Designing a minibinder against an MBL fold metallo-hydrolase

The target is an MBL fold metallo-hydrolase from Eubacteriales.

Target sequence: MTYNLGDEILLKTAHNNHPGECLSYRIEHAGRSCCYVTDTEHYSVIDHHLSKFIKGSDIVIYDANFTDEEYNGYSGFDPKTGWGHSTWQEGIKLVQEAGAKKLVLFHHATHRTDAELDQIEIKAQAKYPDCIAAKEGMVLYI

Starting minibinder: MNLFIYDEREGNGIRFSSETSEIEILSDELFEAALEEAKKSGFKLLNVDDSEEEFEEVVREFLRN

In silico complex, binder last:
């Protein structure tokens, strides 16, 4: 759905792929765009509907609550299938498929330490250089 | 215009200003104060947990003003 809010702002919305009352948002302003993608679960498959929604976006803020290892229950983790969140690895696949630009990893698990986030950011940047891990109070521009 | 898109259950969100083109990431300790400031300052508030009917009513109110 697309809404013209005035001030050259278009607001676009998409329902998450799964049951629930959760929306993803796309803000378009002055020829640039930012997507806020929350509470979406990828189930180890690229979501082509979501890929189309974020296509070409300048910034994608993505629900990277888990790592793939945690999500799939590897290395002694309990699997997180059905929890309604995604991974930084899936975020990279999605923005690459969609031709988006900056990936911002957000909605970090509550137990994620700053040191763990730094390591995740380094690993993510090795695969997708235009990636950052969001921190409280961070300011981005579109 | 100022938008605040937030996830009330998770305590996180973003603020967007069309005047400055800034997007501020808000979570943890800053989230509650930022939400209260947004309410006082007349930001357009979008709760990601709203039902479809609640969301559509919020947007209709935006467009009325």
């Amino acid at each position: 759905m697309t809404y013209n809010l005035g001030d050259e702002i278009l607001l676009k919305t998409a329902h998450n792929n799964h049951p629930g009352e959760c929306l993803s948002y796309r803000i378009e302003h002055a020829g640039r765009s930012c997507c806020y993608v929350t509470d979406t679960e990828h189930y180890s498959v690229i979501d082509h509907h979501l890929s189309k929604f974020i296509k070409g976006s300048d910034i994608v803020i993505y629900d990277a609550n888990f790592t793939d290892e945690e999500y799939n229950g590897y290395s002694g983790f309990d699997p997180k299938t059905g929890w309604g969140h995604s991974t930084w690895q899936e975020g990279i696949k999605l923005v690459q498929e969609a031709g988006a630009k900056k990936l911002v990893l957000f909605h970090h698990a509550t137990h994620r330490t700053d040191a763990e986030l730094d390591q995740i950011e380094i690993k993510a940047q090795a695969k997708y250089p235009d990636c950052i891990a969001a921190k409280e109070g961070m300011v981005l521009y579109i | 215009m100022n938008l605040f898109i937030y996830d009330e259950r998770e305590g996180n969100g973003i603020r967007f200003s069309s005047e400055t083109s800034e997007i501020e990431i808000l979570s943890d300790e800053l989230f509650e104060a930022a939400l209260e400031e947004a309410k006082k300052s007349g930001f357009k508030l979008l709760n990601v947990d709203d039902s479809e009917e609640e969301f559509e009513e919020v947007v209709r109110e935006f467009l009325r003003n």

All structures here, and all verdicts on whether binding rises, falls or holds, are computed rather than measured.

The first trial makes the binder edits N12I, S21R and E24V, and the predicted effect is positive. I12 gives up asparagine's hydrogen bonds to target Y36 and H107 but still rests against F106 and H107, ring surfaces that may suit a nonpolar neighbor. R21 keeps the backbone pairing with target I142 and adds side-chain packing there, despite the like charge of nearby R32. V24 moves its contact from target V139 to G137. No edit can take sole credit, and all three enter the running best.

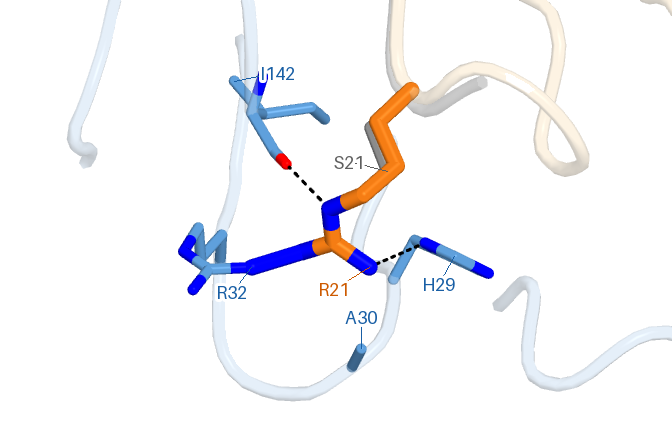
S21R beside target H29, R32 and I142, with the old side chain gray, the new one orange and target residues blue. Dashes in these pictures mark polar contacts in a single prediction; the text follows the consensus of the predictions, so the two can differ.

Trial 2 tries M1W and S18N, and predicted binding is weaker. At the binder's tip, tryptophan still touches target L5 and I9 but loses methionine's packing and backbone hydrogen bond with D7. N18 bonds to target D7 instead, at the expense of its contact with I9. Binder L3, I5 and F16 also lose contacts, suggesting a looser fit nearby.

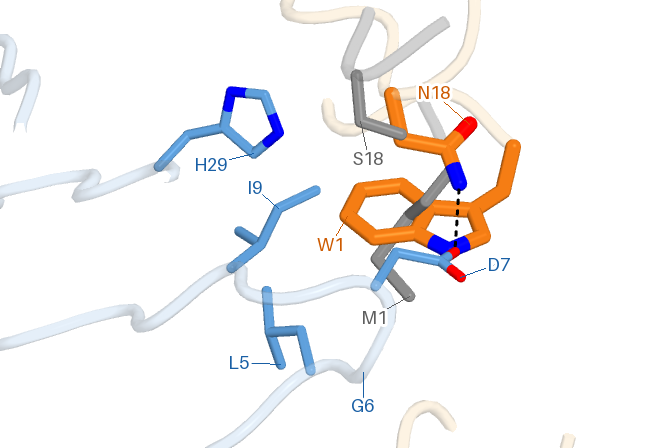
M1W and S18N with target L5, D7 and I9.

In trial 3, E10D and I25Y leave predicted binding about the same. The shorter loop residue D10 gains a hydrogen bond to target H107 but sits near the negative D39. The tyrosine, in the binder's third strand, keeps the backbone bonds to target G137 and M138 and the packing on F106 and A134, so there seems to be room for a ring. Neither edit is kept.

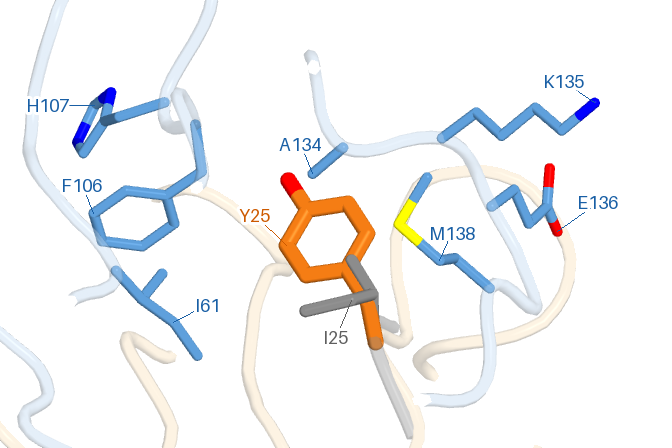
I25Y among target F106, A134, K135 and M138.

With I14Q and E22D, trial 4 is disfavored by the calculation. I14, in the second strand, lies against target Y36 and I61; glutamine gains a hydrogen bond to target Y25 but lets go of I61. E22 lies along target V139 and Y141 and hydrogen-bonds to the latter, while the shorter aspartate hardly reaches either. Both edits sacrifice packing, which may outweigh the new bond.

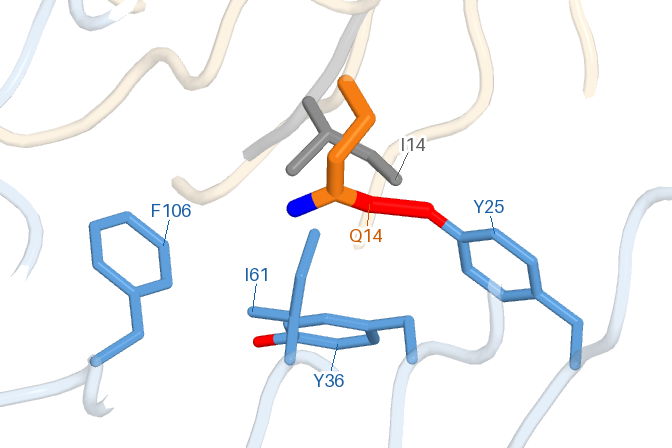
I14Q near target Y25, Y36 and I61.

Trial 5 combines I5K, I14V and F55A, and is expected to be a weaker binder. K5 loses target I27 and brings a charge to a largely nonpolar patch, while V14 falls short of target I61. In the second helix, F55 spans target Y3, T13, L23 and Y25, whereas alanine only grazes L23. Any of these losses of hydrophobic contact could contribute.

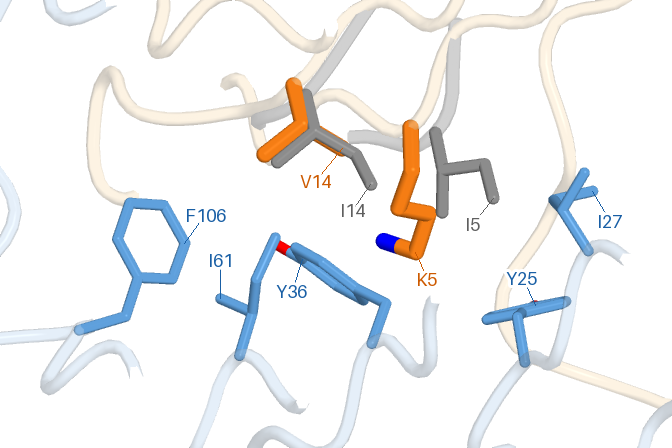
I5K and I14V facing target Y25, I27, Y36 and I61.

R21S, E22K and E29T, in trial 6, make little predicted difference. Serine retains the backbone pairing with target I142, and T29 adds a hydrogen bond to target E136. K22 loses the hydrogen bond to target Y141 but still lies across V139 and Y141, hinting that reach matters more here than the sign of the charge. The running best stands.

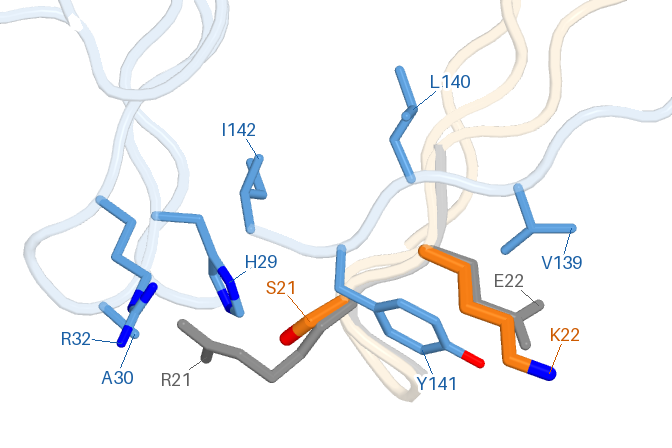
R21S and E22K alongside target V139, Y141 and I142.

Trial 7 introduces I5L, E22P and L30F, and predicted binding is far weaker. L5 on the binder no longer touches target Y36, P22 leaves target V139 and Y141 for I142, and F30 loses leucine's packing and backbone bond with target E136. The binder as a whole shifts. Proline lacks a backbone NH and fits poorly in strands, making it a plausible but unproven cause.

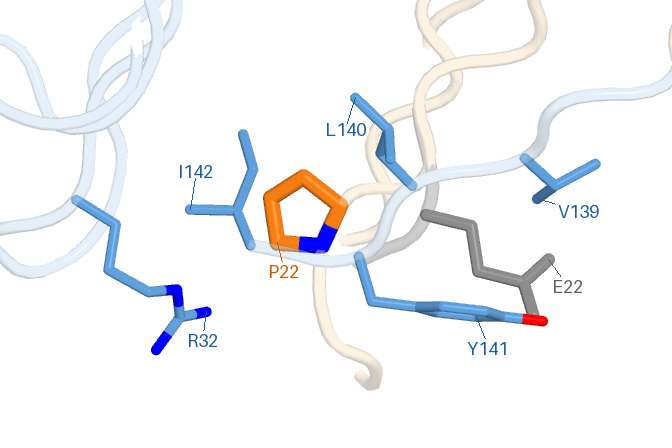
E22P near target V139, Y141 and I142.

For trial 8, with I25M and L63K, the predicted effect is neutral. The flexible methionine preserves isoleucine's contacts and also reaches target I61, another sign that position 25 accepts different large side chains. K63, near the end of the second helix, drops leucine's contact with target L5. A gain and a loss may cancel, or both may be minor. Neither is carried forward.

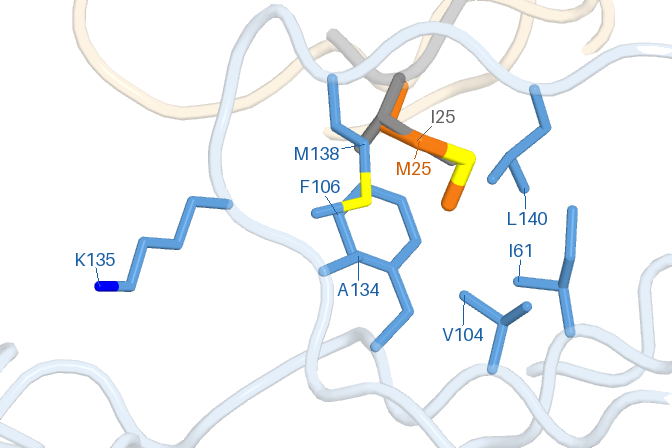
I25M with target I61, F106, A134 and M138.

Trial 9 pairs S27A with E52L and is superior by the score. Loop position 27 only brushes target F106 and E136 with either side chain. The clearer change is in the second helix, where leucine replaces a hydrogen bond to target H15 with packing against target L23. Covering that nonpolar side chain may be worth more than an exposed polar bond, though the edits are not tested apart. Both join the running best.

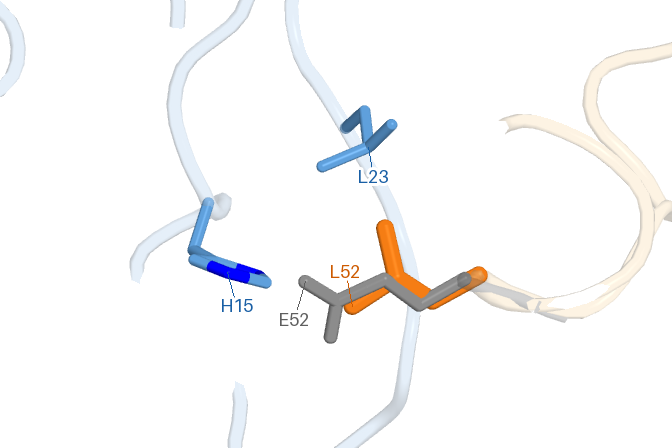
E52L next to target H15 and L23.

The edits of trial 10, E22F and I23G, are strongly disfavored by the calculation. Binder I23 packs against target C34, L140 and I142 and pairs its backbone with L140; glycine loses nearly all of this. The binder shifts, and F22 abandons target V139 and Y141 for a patch around I27, R32 and C34. Removing a hydrophobic anchor and making the strand more flexible probably unsettles the pairing.

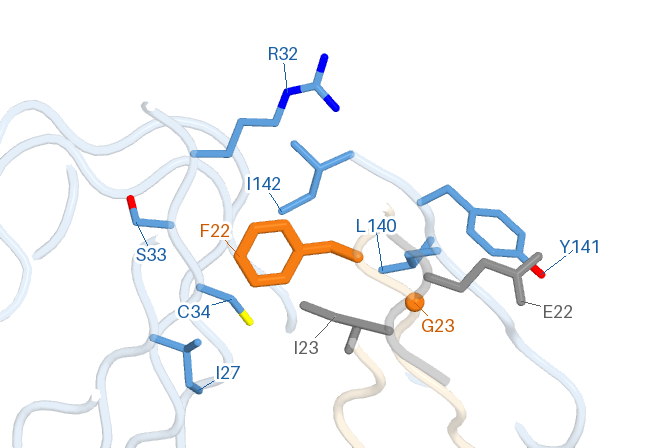
E22F and I23G with target I27, R32, C34, L140 and I142.

Trial 11 tests E22L and V24S, with a negative predicted effect. L22 still packs on target V139 and Y141 but cannot hydrogen-bond to the tyrosine. S24 loses valine's contact with target G137, and binder I23 stops packing on target L140. Since K22 was tolerated without that hydrogen bond, the loss of strand-favoring valine may be part of the cost.

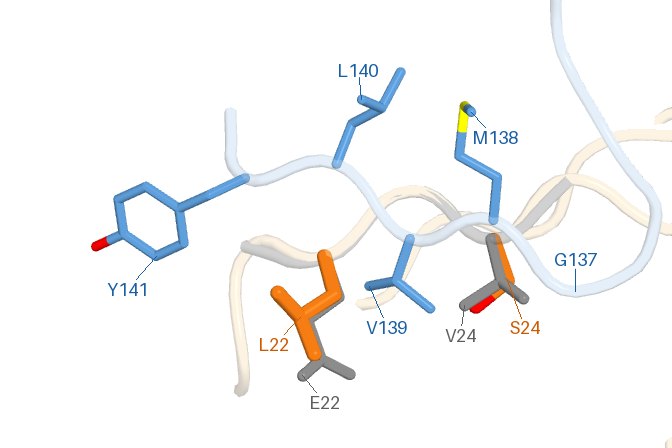
E22L and V24S along target G137, V139, L140 and Y141.

In trial 12 the edits are D28G, L35Y and F43D, and predicted binding is stronger. Glycine removes a negative charge from a binder loop close to target E136, plausibly easing repulsion. Positions 35 and 43 make no lasting target contact before or after, so the contacts do not explain any part they play. Elsewhere, the backbones of binder N47 and V48 gain bonds to target Y25 and L23, respectively. All three edits pass into the running best.

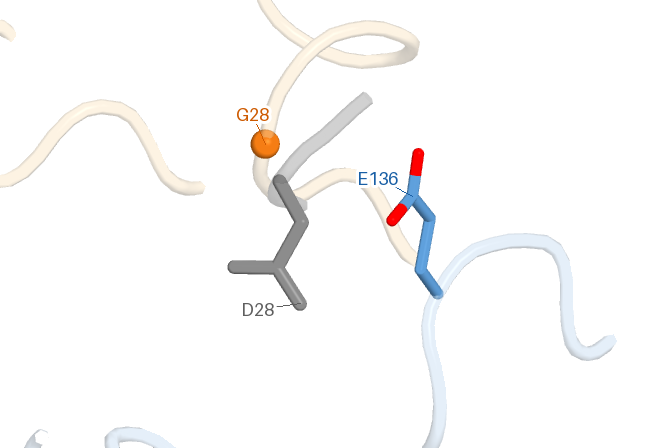
D28G beside target E136.

Trial 13 brings N2Q, N47S and D49R, and comes out level by the score. Position 2 stays off the target, and S47 keeps the bond to target Y25, which depends on the backbone. R49 removes a like-charge pairing with target D39 but only skims E21 and C22. Relieving repulsion apparently does not always pay, and the edits are dropped.

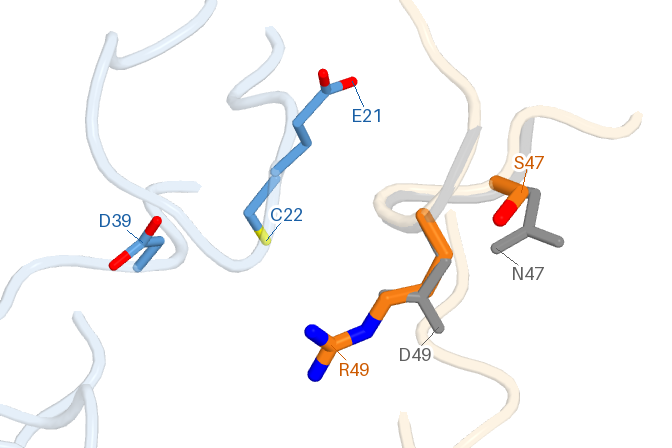
D49R and N47S, with target E21, C22 and D39.

With L3I, E29K and D49R, trial 14 is expected to be a much weaker binder. The binder adopts a different pose: I3 leaves target L5 and I27 for C34, L140 and I142, and the backbone of R49 bonds to target Y25. K29 finds no stable contact, although a positive charge near target E136 might look attractive. D49R was tolerated in trial 13, which points toward the other edits or the combination, but the contacts do not reveal why the pose changes.

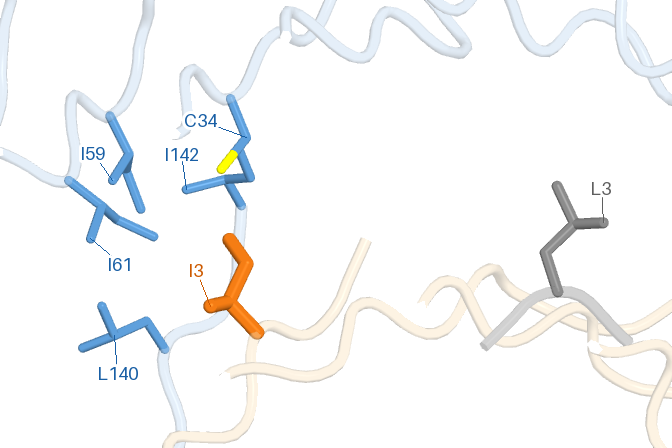
L3I near target C34, L140 and I142, with the old binder laid onto the new pose.

Trial 15 puts L3I together with K44L, and predicted binding is essentially unchanged. I3 keeps target I27 but loses L5, which L44 now touches from the fourth strand, where lysine had no steady contact. L3I therefore need not upset the pose, casting more suspicion on E29K or the combination in trial 14. The running best stays as it is.

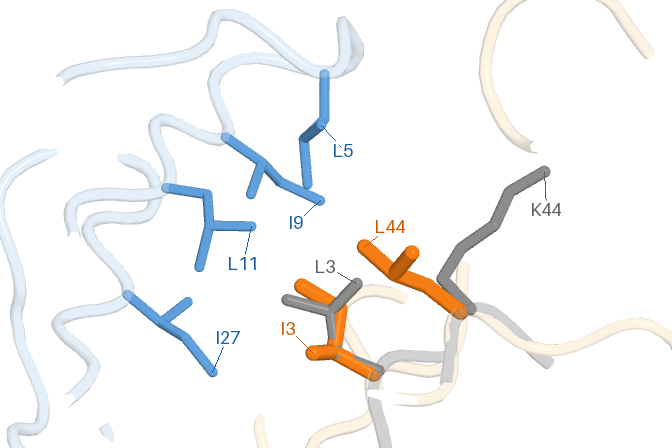
L3I and K44L around target L5 and I27.

F16R and L46F, in trial 16, have a large negative predicted effect. F16 fills a mostly nonpolar site formed by target I9, I27, H29 and I142. Arginine retains only I9 of these, forming a salt bridge with target D7 and a hydrogen bond to the backbone of L5. F46 loses leucine's packing on target L11 and scarcely meets Y25, and the binder shifts. The new polar bonds seem a poor substitute for the lost hydrophobic fit.

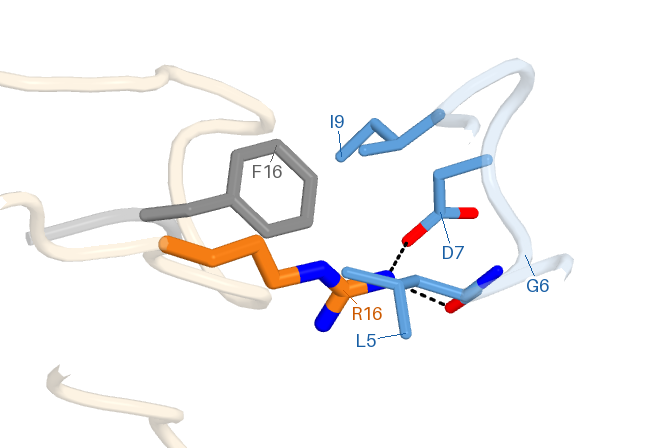
F16R near target L5, D7 and I9, with the old binder laid onto the new pose.

Trial 17 makes N47S, F55V and E57R, and the calculation shows no clear preference. S47 again keeps its backbone bond to target Y25, and position 57 remains away from the target. V55 gives up target Y3, L11 and T13 but holds L23 and Y25. Alanine held neither firmly in trial 5, so these may be the contacts that count most. The edits are not retained.

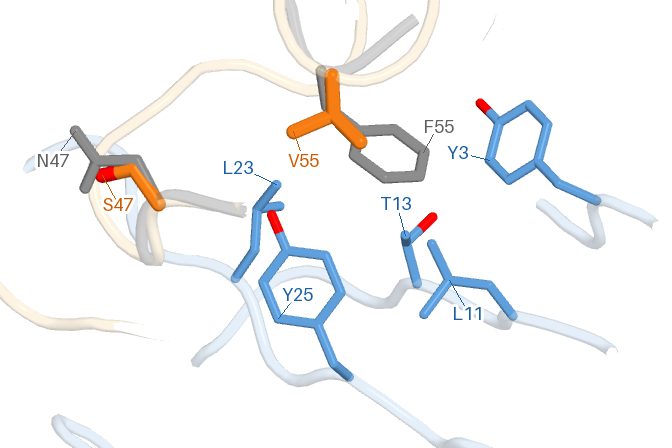
F55V and N47S, with target Y3, L11, T13, L23 and Y25.

Trial 18 combines E10D with R21G and is inferior by the score. D10 again bonds to target H107 while approaching the like-charged D39. G21 keeps the backbone pairing with target I142 but loses arginine's packing on H29 and I142 and its extra hydrogen bond. E10D and serine at 21 each appeared in neutral trials, so glycine's flexibility in this strand is a reasonable suspect.

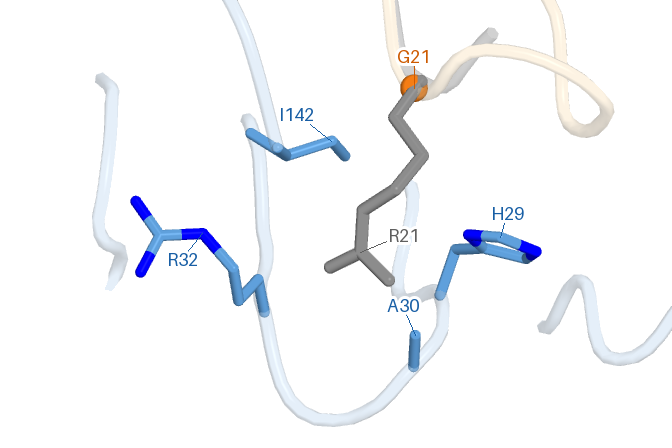
R21G with target H29, R32 and I142.

The overall best is the design from trial 12, carrying N12I, S21R, E24V, S27A, D28G, L35Y, F43D and E52L. Its interface is modelled with confidence, and its predicted binding is far stronger than that of the starting design.

Final minibinder: MNLFIYDEREGIGIRFSSETREIVILAGELFEAAYEEAKKSGDKLLNVDDSLEEFEEVVREFLRN

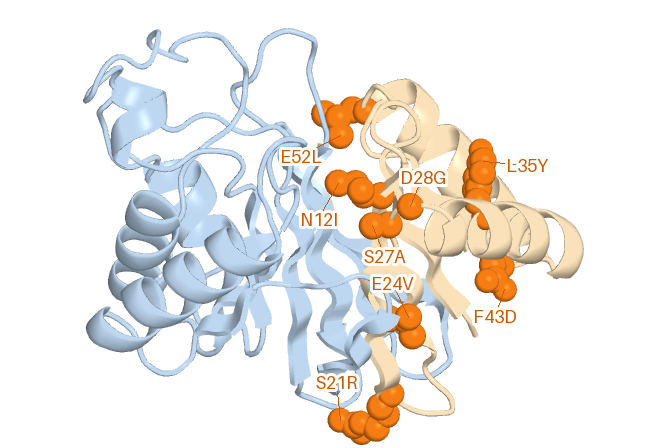
The final complex, with the target pale blue, the binder pale orange and side chains that differ from the start as orange spheres.

The predictions favor a binder that pairs its third strand with the target's backbone from G137 to I142 and covers the neighboring surface with nonpolar side chains. On the binder, that means I5 and I14 over target Y36, F16 in the site between target I9, I27, H29 and I142, I23 against target C34 and L140, and L46 on target L11 and Y25. Position 25 takes isoleucine, methionine or tyrosine against target F106, while position 22 does best with long, polar glutamate or lysine across target V139 and Y141.

Around this core, the favored designs have isoleucine at 12, valine at 24, leucine at 52, phenylalanine or valine at 55, and no acid at 28 beside target E136. Because edits came in groups, these individual preferences are inferences. The calculations argue against glycine or proline in the pairing strand, against trading core hydrophobic packing for hydrogen bonds or salt bridges, and against assuming that an opposite charge near the target will help.